# Fitting a minibinder to a helical patch on a Clostridium sigma factor

A tryptophan, the only one in the target sequence, sat near the end of the chain among isoleucines, with a methionine close by in space and charged residues at the margins. This was the binding site on a Sigma-70 family RNA polymerase sigma factor from Clostridium, and the binder was a helical miniprotein of 82 residues. All structures and outcomes described here were computed, and none came from an experiment.

Target sequence: MDKDSFRKTERMLYNYFKKNKIIQHKHNLINILNKRIEEIEEDIKKTNVRIDYDLQATPGGERVQTSSTGTSYAERAIIKAIENLEKEKTDKQQQILNIKSYIAELEEESSSIECNIGMLNEEDKKFIELKYGKELSVEEVGSEMGMCRSVAYDKRKELVNNIMIWNEIIK

Starting binder: MGEFRRRARRLNDLDELHNLFIEVAQAFLETGDLELMKIMIEINEAIVEKLGDKIPEQDLRMHRKAVEKLRRRYEAARAAQQ

Predicted complex (target, then binder):
């Protein structure tokens, strides 16, 4: 048996379950970024409405209500604040696109191993999840599933070899 | 060779069909015989046909996906042998 191929297949299995966790985290990050974009859009609307009242101070308290001397200063400060908000929005939108592209790459990389795991019966899927998803030792998996130590070691060897073979054939 | 196909038609147990698939896949990797790839397809079709109502829907979808992928490989390899 080729130990390098066996260990490579084990690394693929560990990485598959890690990728699933990363994908979930990245979806949560997209939700946070979308929420921030909604807040920015609301802030832009509020800033436009505030033009009809005393202008709110820019950082430093330079904004005052005088429209004649402060018109160009106060109006330029508001316009710049809106431009900065729009720039932040565009930056967050770009971050979301980059995250979605990364998720798609992880999903493509996982597609082959996901199919191979899906072809296992339920008992073997449980073994794989305990060993590589929960990262238990072979002995701990055996205890959890009611296998003696030698049976658990044989099962790991069998499953990893089967997944290695399937990976060569399918995809 | 004929024995693999007869077993694929006779077996009705998921574990036995999965074990047969591994045997056929190993033989294909050793020989390159495209008939063995057809048998791998037949095993997955048998799982879908005989056991489709006894396995989770997601697993059934994976076996159908395996059939699709194996057929594409078979047709590509067959075209290359002309």
């Amino acid at each position: 048996m080729d130990k390098d191929s066996f260990r490579k297949t084990e690394r693929m299995l560990y990485n598959y379950f890690k990728k699933n966790k990363i994908i979930q985290h990245k979806h949560n990050l997209i939700n946070i970024l979308n929420k921030r974009i909604e807040e920015i859009e609301e802030d832009i609307k509020k800033t436009n409405v505030r033009i009809d009242y005393d202008l709110q101070a820019t950082p430093g308290g330079e904004r005052v209500q005088t429209s004649s001397t402060g018109t160009s200063y106060a109006e330029r400060a508001i316009i710049k604040a809106i431009e900065n908000l729009e720039k932040e929005k565009t930056d967050k939108q770009q971050q979301i696109l980059n995250i979605k592209s990364y998720i798609a790459e992880l999903e493509e990389e996982s597609s082959s191993i996901e199919c191979n795991i899906g072809m296992l019966n339920e008992e073997d899927k449980k073994f794989i999840e305990l060993k590589y998803g929960k990262e238990l030792s072979v002995e701990e998996v055996g205890s959890e599933m009611g296998m003696c130590r030698s049976v658990a070691y044989d099962k790991r060897k069998e499953l990893v070899n089967n997944i290695m073979i399937w990976n060569e054939i399918i995809k | 060779m004929g024995e693999f196909r007869r077993r694929a038609r006779r077996l009705n147990d998921l574990d036995e069909l999965h074990n047969l698939f591994i045997e056929v896949a190993q033989a294909f990797l050793e020989t390159g015989d495209l008939e063995l790839m057809k048998i791998m397809i037949e095993i997955n079709e048998a799982i879908v046909e005989k056991l489709g109502d006894k396995i989770p829907e997601q697993d059934l979808r994976m076996h159908r996906k395996a059939v699709e992928k194996l057929r594409r490989r078979y047709e590509a390899a067959r075209a290359a042998q002309q």

In the starting model, binder helix 2 ran from the target's N121 past M119 and W166 to I165 and I169. Helix 3 touched I169, and helix 4 stretched from the target's K125 across C115 and G118 to I170. Each step mutated the best design so far, the incumbent, and was compared with it.

## Helix 4 and the target's two helical stretches

Carrying M62R, K65R and R73N, the binder was predicted to attach less firmly. Binder M62 had rested on the target's E114, C115 and G118, K65 had grazed C115, and R73 had hydrogen-bonded to the backbone of E168 and I169. The variant could not be placed reliably. Arginine may have suited the shallow methionine site poorly, or asparagine may have been too short to reach the backbone, but the step did not separate these possibilities.

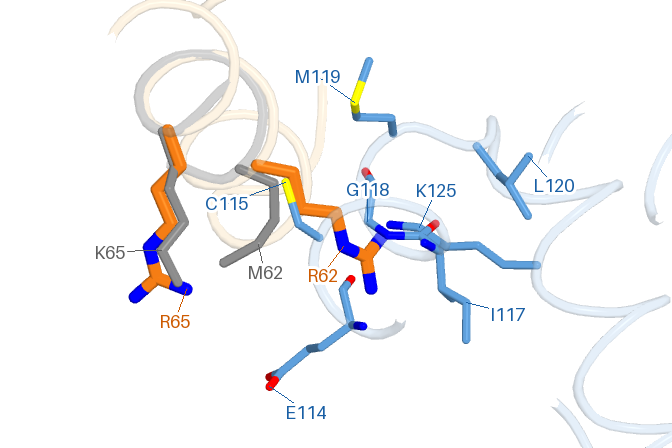
M62R and K65R overlaid on the earlier pose near target E114, C115 and G118, with old side chains gray, new ones orange and target residues blue. Throughout, dashed lines are the polar contacts of just the one model drawn; the text goes by what most predictions agree on, which may be fewer bonds.

Once D59Y was introduced, the predicted interaction strengthened, and this variant became the incumbent. Binder D59 had formed a salt bridge with the target's K125 but also lay near the like-charged E122. Tyrosine instead lay against G118, where the lack of a side chain leaves room for a ring. Relief of repulsion and new packing may both have helped. On helix 2, H18 gained contact with W166, although D15 and H18 lost their hydrogen bonds to N121 and the M119 backbone, respectively.

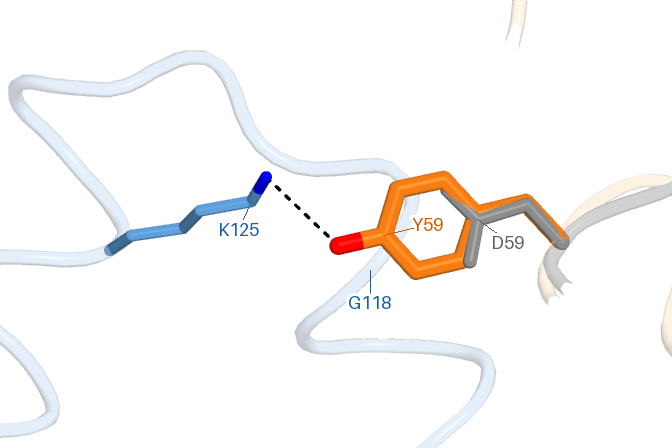
D59Y beside target G118 and K125, with the old binder overlaid on the new pose.

With F21Y, K65Q and R73K, the design was likely a far poorer binder than the incumbent, and no dependable pose emerged. Binder F21 had touched W166, R73 had bonded to the E168 and I169 backbone, and K65 had no stable partner. A hydroxyl is costly to bury, and lysine offers fewer hydrogen-bond donors than arginine, so either change could have mattered.

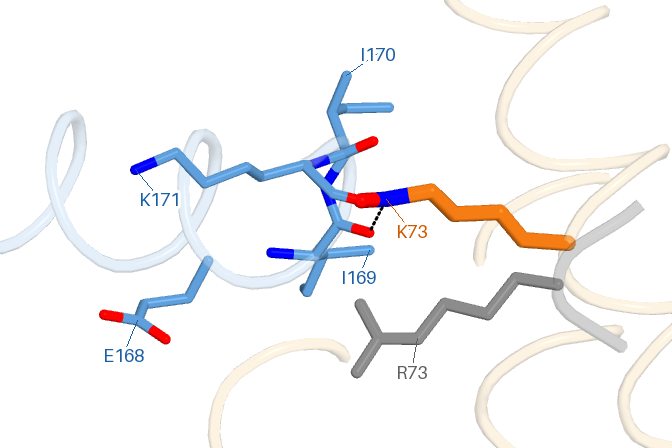
R73K beside target E168, I169, I170 and K171.

## Around the target's I169

Relative to the incumbent, M40R made a far poorer predicted binder. M40, on binder helix 3, had leaned on the target's I169, and with arginine the complex could no longer be modelled with confidence. The likely cause was a charge forced into a greasy contact, possibly disturbing the binder's own helical packing too.

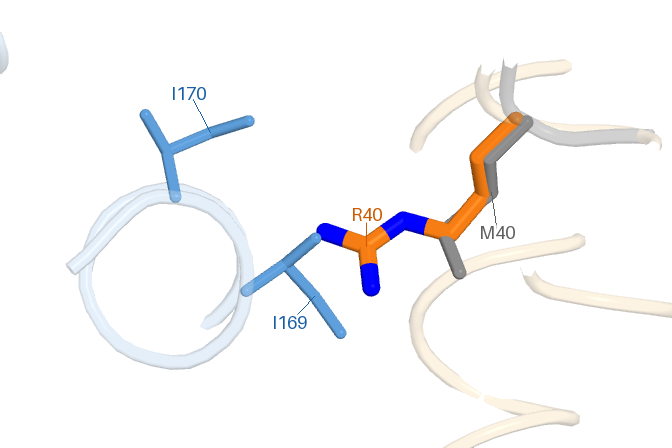
M40R overlaid on the earlier pose near target I169 and I170.

Carrying L29A, the binder was expected to attach far less firmly. The leucine on helix 2 had covered the target's E168 and I169, whereas the alanine variant had no convincing placement. Alanine favors helices, so the loss of nonpolar bulk was the more plausible explanation.

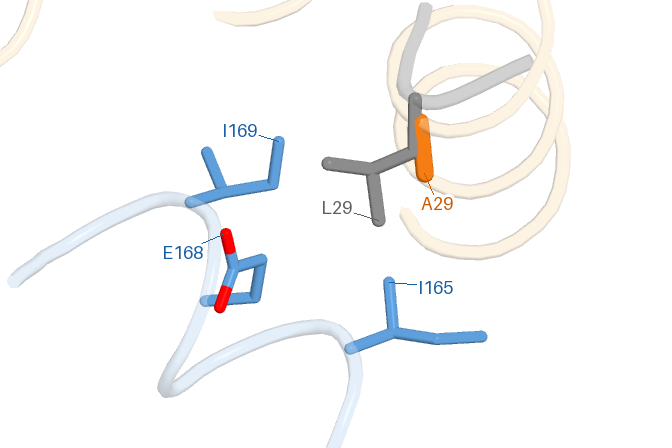
L29A overlaid on the earlier pose near target I165, E168 and I169.

## From the polar margin to M119 and W166

Once E16D, Q58E and Y59D were introduced, the predicted interaction weakened sharply, leaving the pose uncertain. Binder E16 had no regular partner, Q58 had hydrogen-bonded to the target's E114, and Y59 had lain on G118. The step undid the earlier tyrosine gain and set adjacent acids near the target's E114 and E122. Their combined charge may have been the problem.

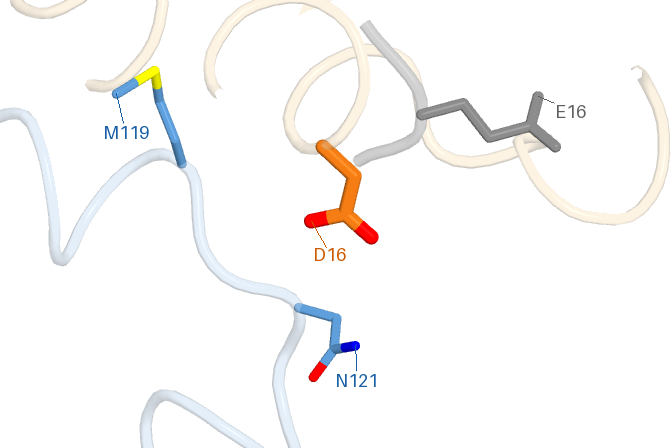
E16D overlaid on the earlier pose near target M119 and N121.

F21L likely gave a far poorer binder than the incumbent. Leucine still touched the target's W166, as phenylalanine had, but binder H18 and I22 both lost their contacts with it. The aromatic ring apparently helped seat this stretch of helix 2 against the tryptophan in a way that a smaller hydrophobic side chain could not.

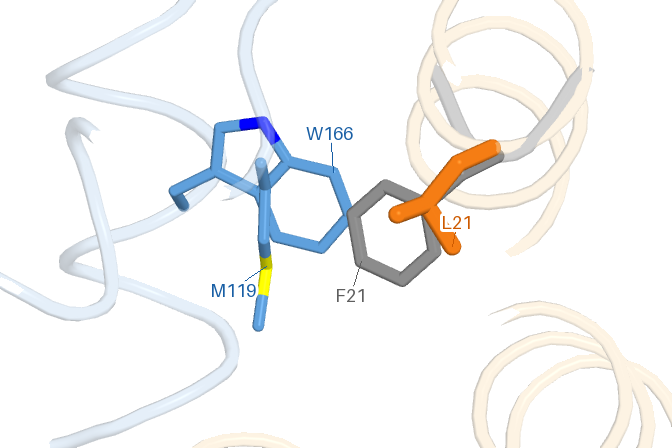
F21L beside target M119 and W166, with the old binder overlaid on the new pose.

Relative to the incumbent, D15N made a far better predicted binder, and it was carried forward. Binder D15 had been left without a consistent contact. Asparagine hydrogen-bonded to the backbone of the target's M119 and nestled against N121, although I22 lost touch with W166. An amide is about the size of a carboxylate but can donate hydrogen bonds and carries no charge, which probably suited this loop with the target's E122 nearby.

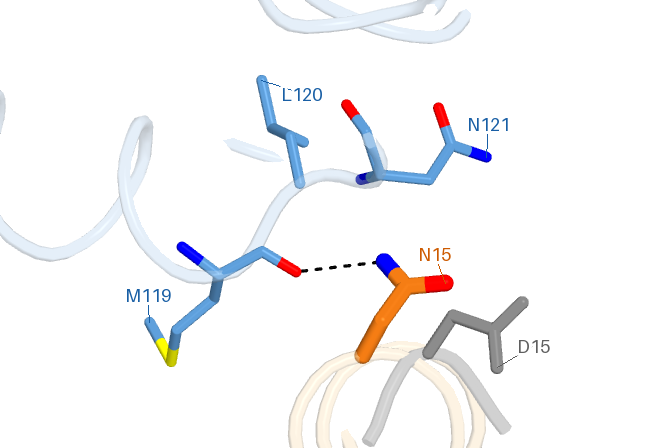
D15N beside target M119, L120 and N121.

Carrying N19A, Q26K and K69M, the binder was predicted to attach far less firmly. Binder position 19 had no lasting contact before or after, position 26 stayed on the target's I165, and position 69 stayed on I170. The visible change lay elsewhere, as N15 lost its bond to the M119 backbone. The contacts did not reveal which mutation was responsible.

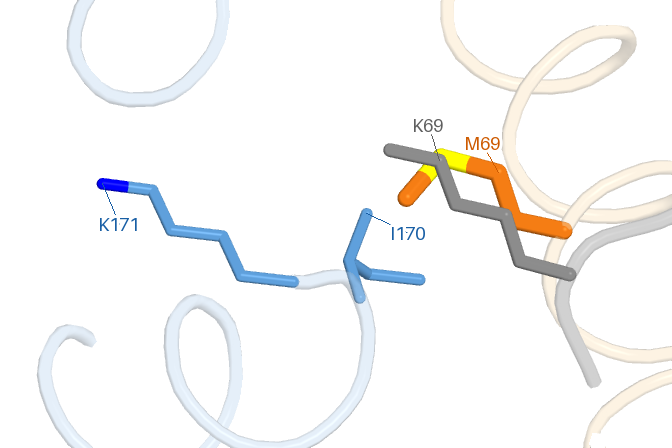
K69M beside target I170 and K171.

Once A66G was introduced, the modelled interaction weakened. Binder A66 had pressed against the target's I170, which glycine only brushed, and K69 lost its contact there too. Removing the methyl group probably loosened the packing, and glycine may also have made helix 4 less stable.

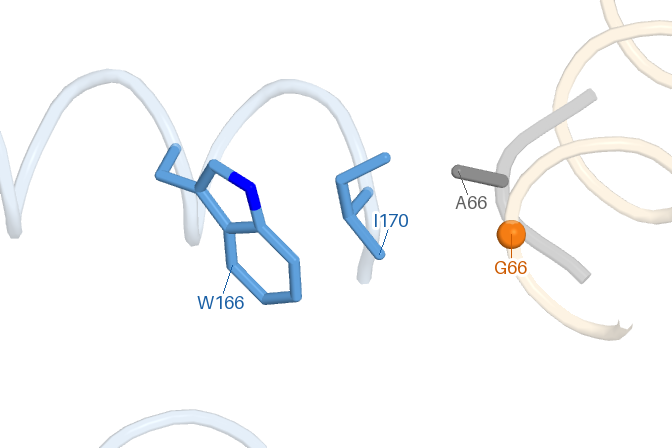
A66G beside target W166 and I170.

With H18L, the design was likely a far poorer binder than the incumbent. Binder H18 had touched both M119 and W166 of the target, and the leucine variant found no trustworthy pose. Even beside these nonpolar partners, greater hydrophobicity did not help, suggesting that histidine's flat shape or polarity mattered.

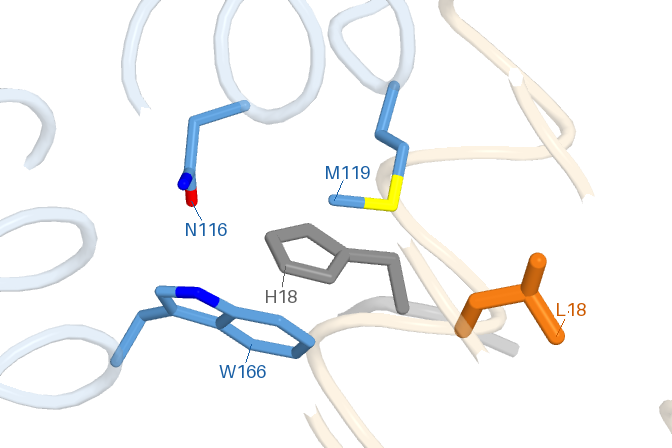
H18L overlaid on the earlier pose near target N116, M119 and W166.

## The face from S112 to K125

Relative to the incumbent, Q58E, Y59S and K69M made a better predicted binder, and all three were kept. The pose shifted. Binder position 58 traded a hydrogen bond with the target's E114 for a salt bridge with K125, while S59 only skimmed G118 and M119, where tyrosine had covered C115 and G118. Position 69 moved from I170 to S112, C115 and W166, a largely nonpolar surface well suited to methionine.

Elsewhere, binder N15 exchanged its M119 backbone bond and N121 packing for a hydrogen bond to N121. L29 picked up E168, M62 picked up G118, and L14 left M119. Both Q58E and K69M had appeared in losing combinations, so their value probably depended on the accompanying residues, and no single mutation could take the credit.

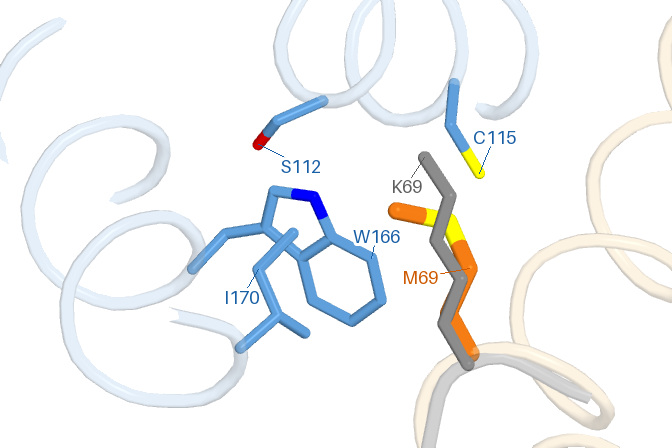
K69M among target S112, C115, W166 and I170, with the old binder overlaid on the new pose.

Carrying R72K, the binder was predicted to attach about as firmly, and the incumbent stayed. Neither side chain at this helix 4 position held a contact with the target, and the charge was conserved. Binder M69 lost its touch on S112 at no evident cost.

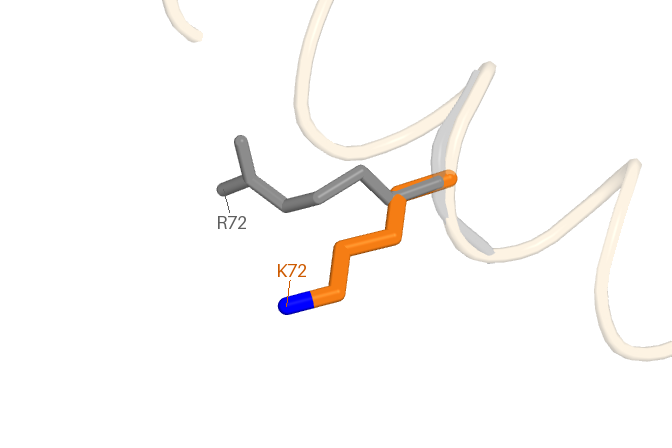
R72K, with no target residue near enough to be drawn.

Once M37E, E58D and M69E were introduced, the predicted interaction weakened greatly, and no reliable pose remained. Binder M37 had grazed the target's I169, E58 had paired with K125, and M69 had rested on S112, C115 and W166. Glutamates were plausibly unwelcome at the methionine sites, and aspartate may have fallen short of the lysine, though none was tested alone.

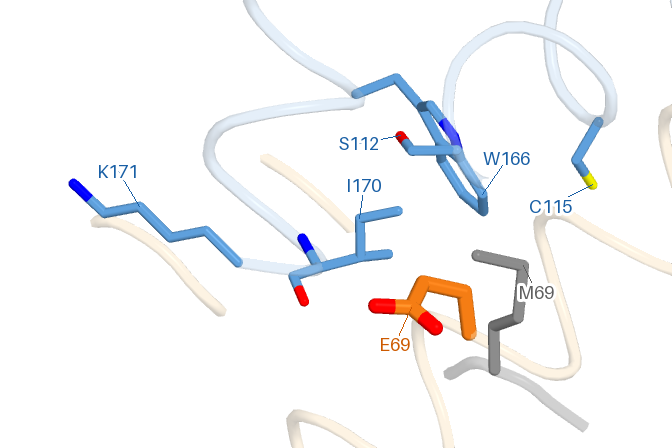
M69E overlaid on the earlier pose near target S112, C115 and W166.

M62F, A66S and L70V together likely gave a poorer binder than the incumbent. Binder F62 kept C115 and G118 but touched E114 in place of M119. S66 retained M119 and lost alanine's contact with W166, while V70 still reached W166 as leucine had. L14 gained contact with N121. Poorer coverage of the methionine and tryptophan was a plausible cause, as was the lower helix propensity of serine and valine.

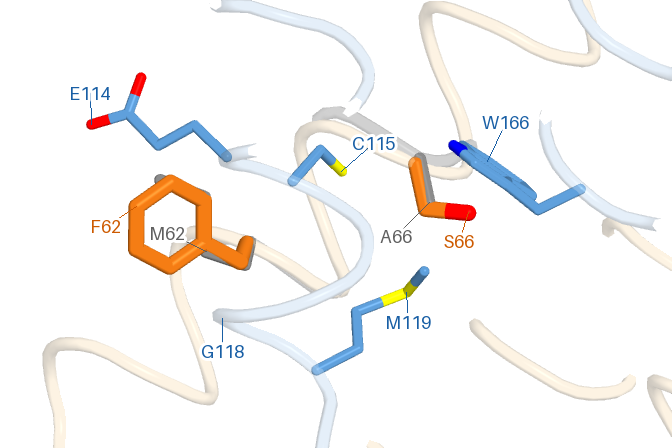
M62F and A66S beside target E114, C115, G118, M119 and W166.

## What the target asked of a binder

The best design came from step 12 and differed from the start by D15N, Q58E, D59S and K69M. It was predicted to bind far better than the start, with a confidently modelled interface.

Final binder: MGEFRRRARRLNDLNELHNLFIEVAQAFLETGDLELMKIMIEINEAIVEKLGDKIPEESLRMHRKAVEMLRRRYEAARAAQQ

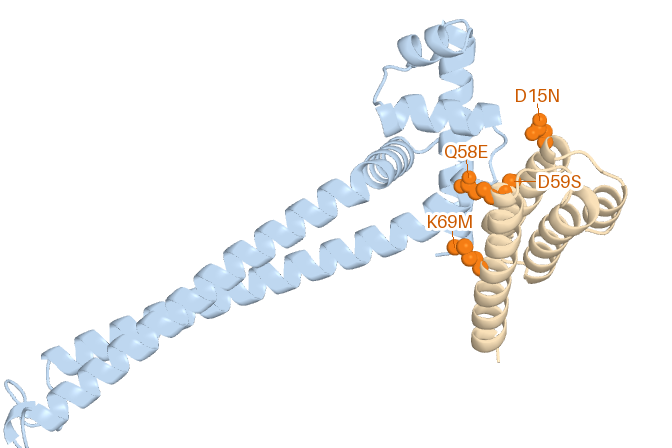
The final complex, with the target pale blue, the binder pale orange and side chains that differ from the start shown as orange spheres.

The predictions favored nonpolar cover over the target's W166, M119 and I169. Binder F21, A66, M69 and L70 surrounded W166, while M62, H63 and A66 met M119. A25, F28, L29 and M40 enclosed I169, and I22 and Q26 lay on I165. Single mutations supported an aromatic ring at 21, a bulky hydrophobe at 29, an uncharged side chain at 40 and alanine over glycine at 66. Histidine was also preferred to leucine at 18, though it was not among the final contacts.

At the margins, the models favored a neutral amide at binder position 15 beside the target's N121, the clearest single gain. Glutamate at 58 for K125, serine at 59 and methionine at 69 were supported as a set. R73 bonded to the backbone of I169 and K171, and both combinations that replaced it fared worse, whereas position 72 tolerated lysine. The predictions argued against shrinking the packing residues or placing charge against I169 and, less certainly, against acids at both 58 and 59 or an acid facing W166.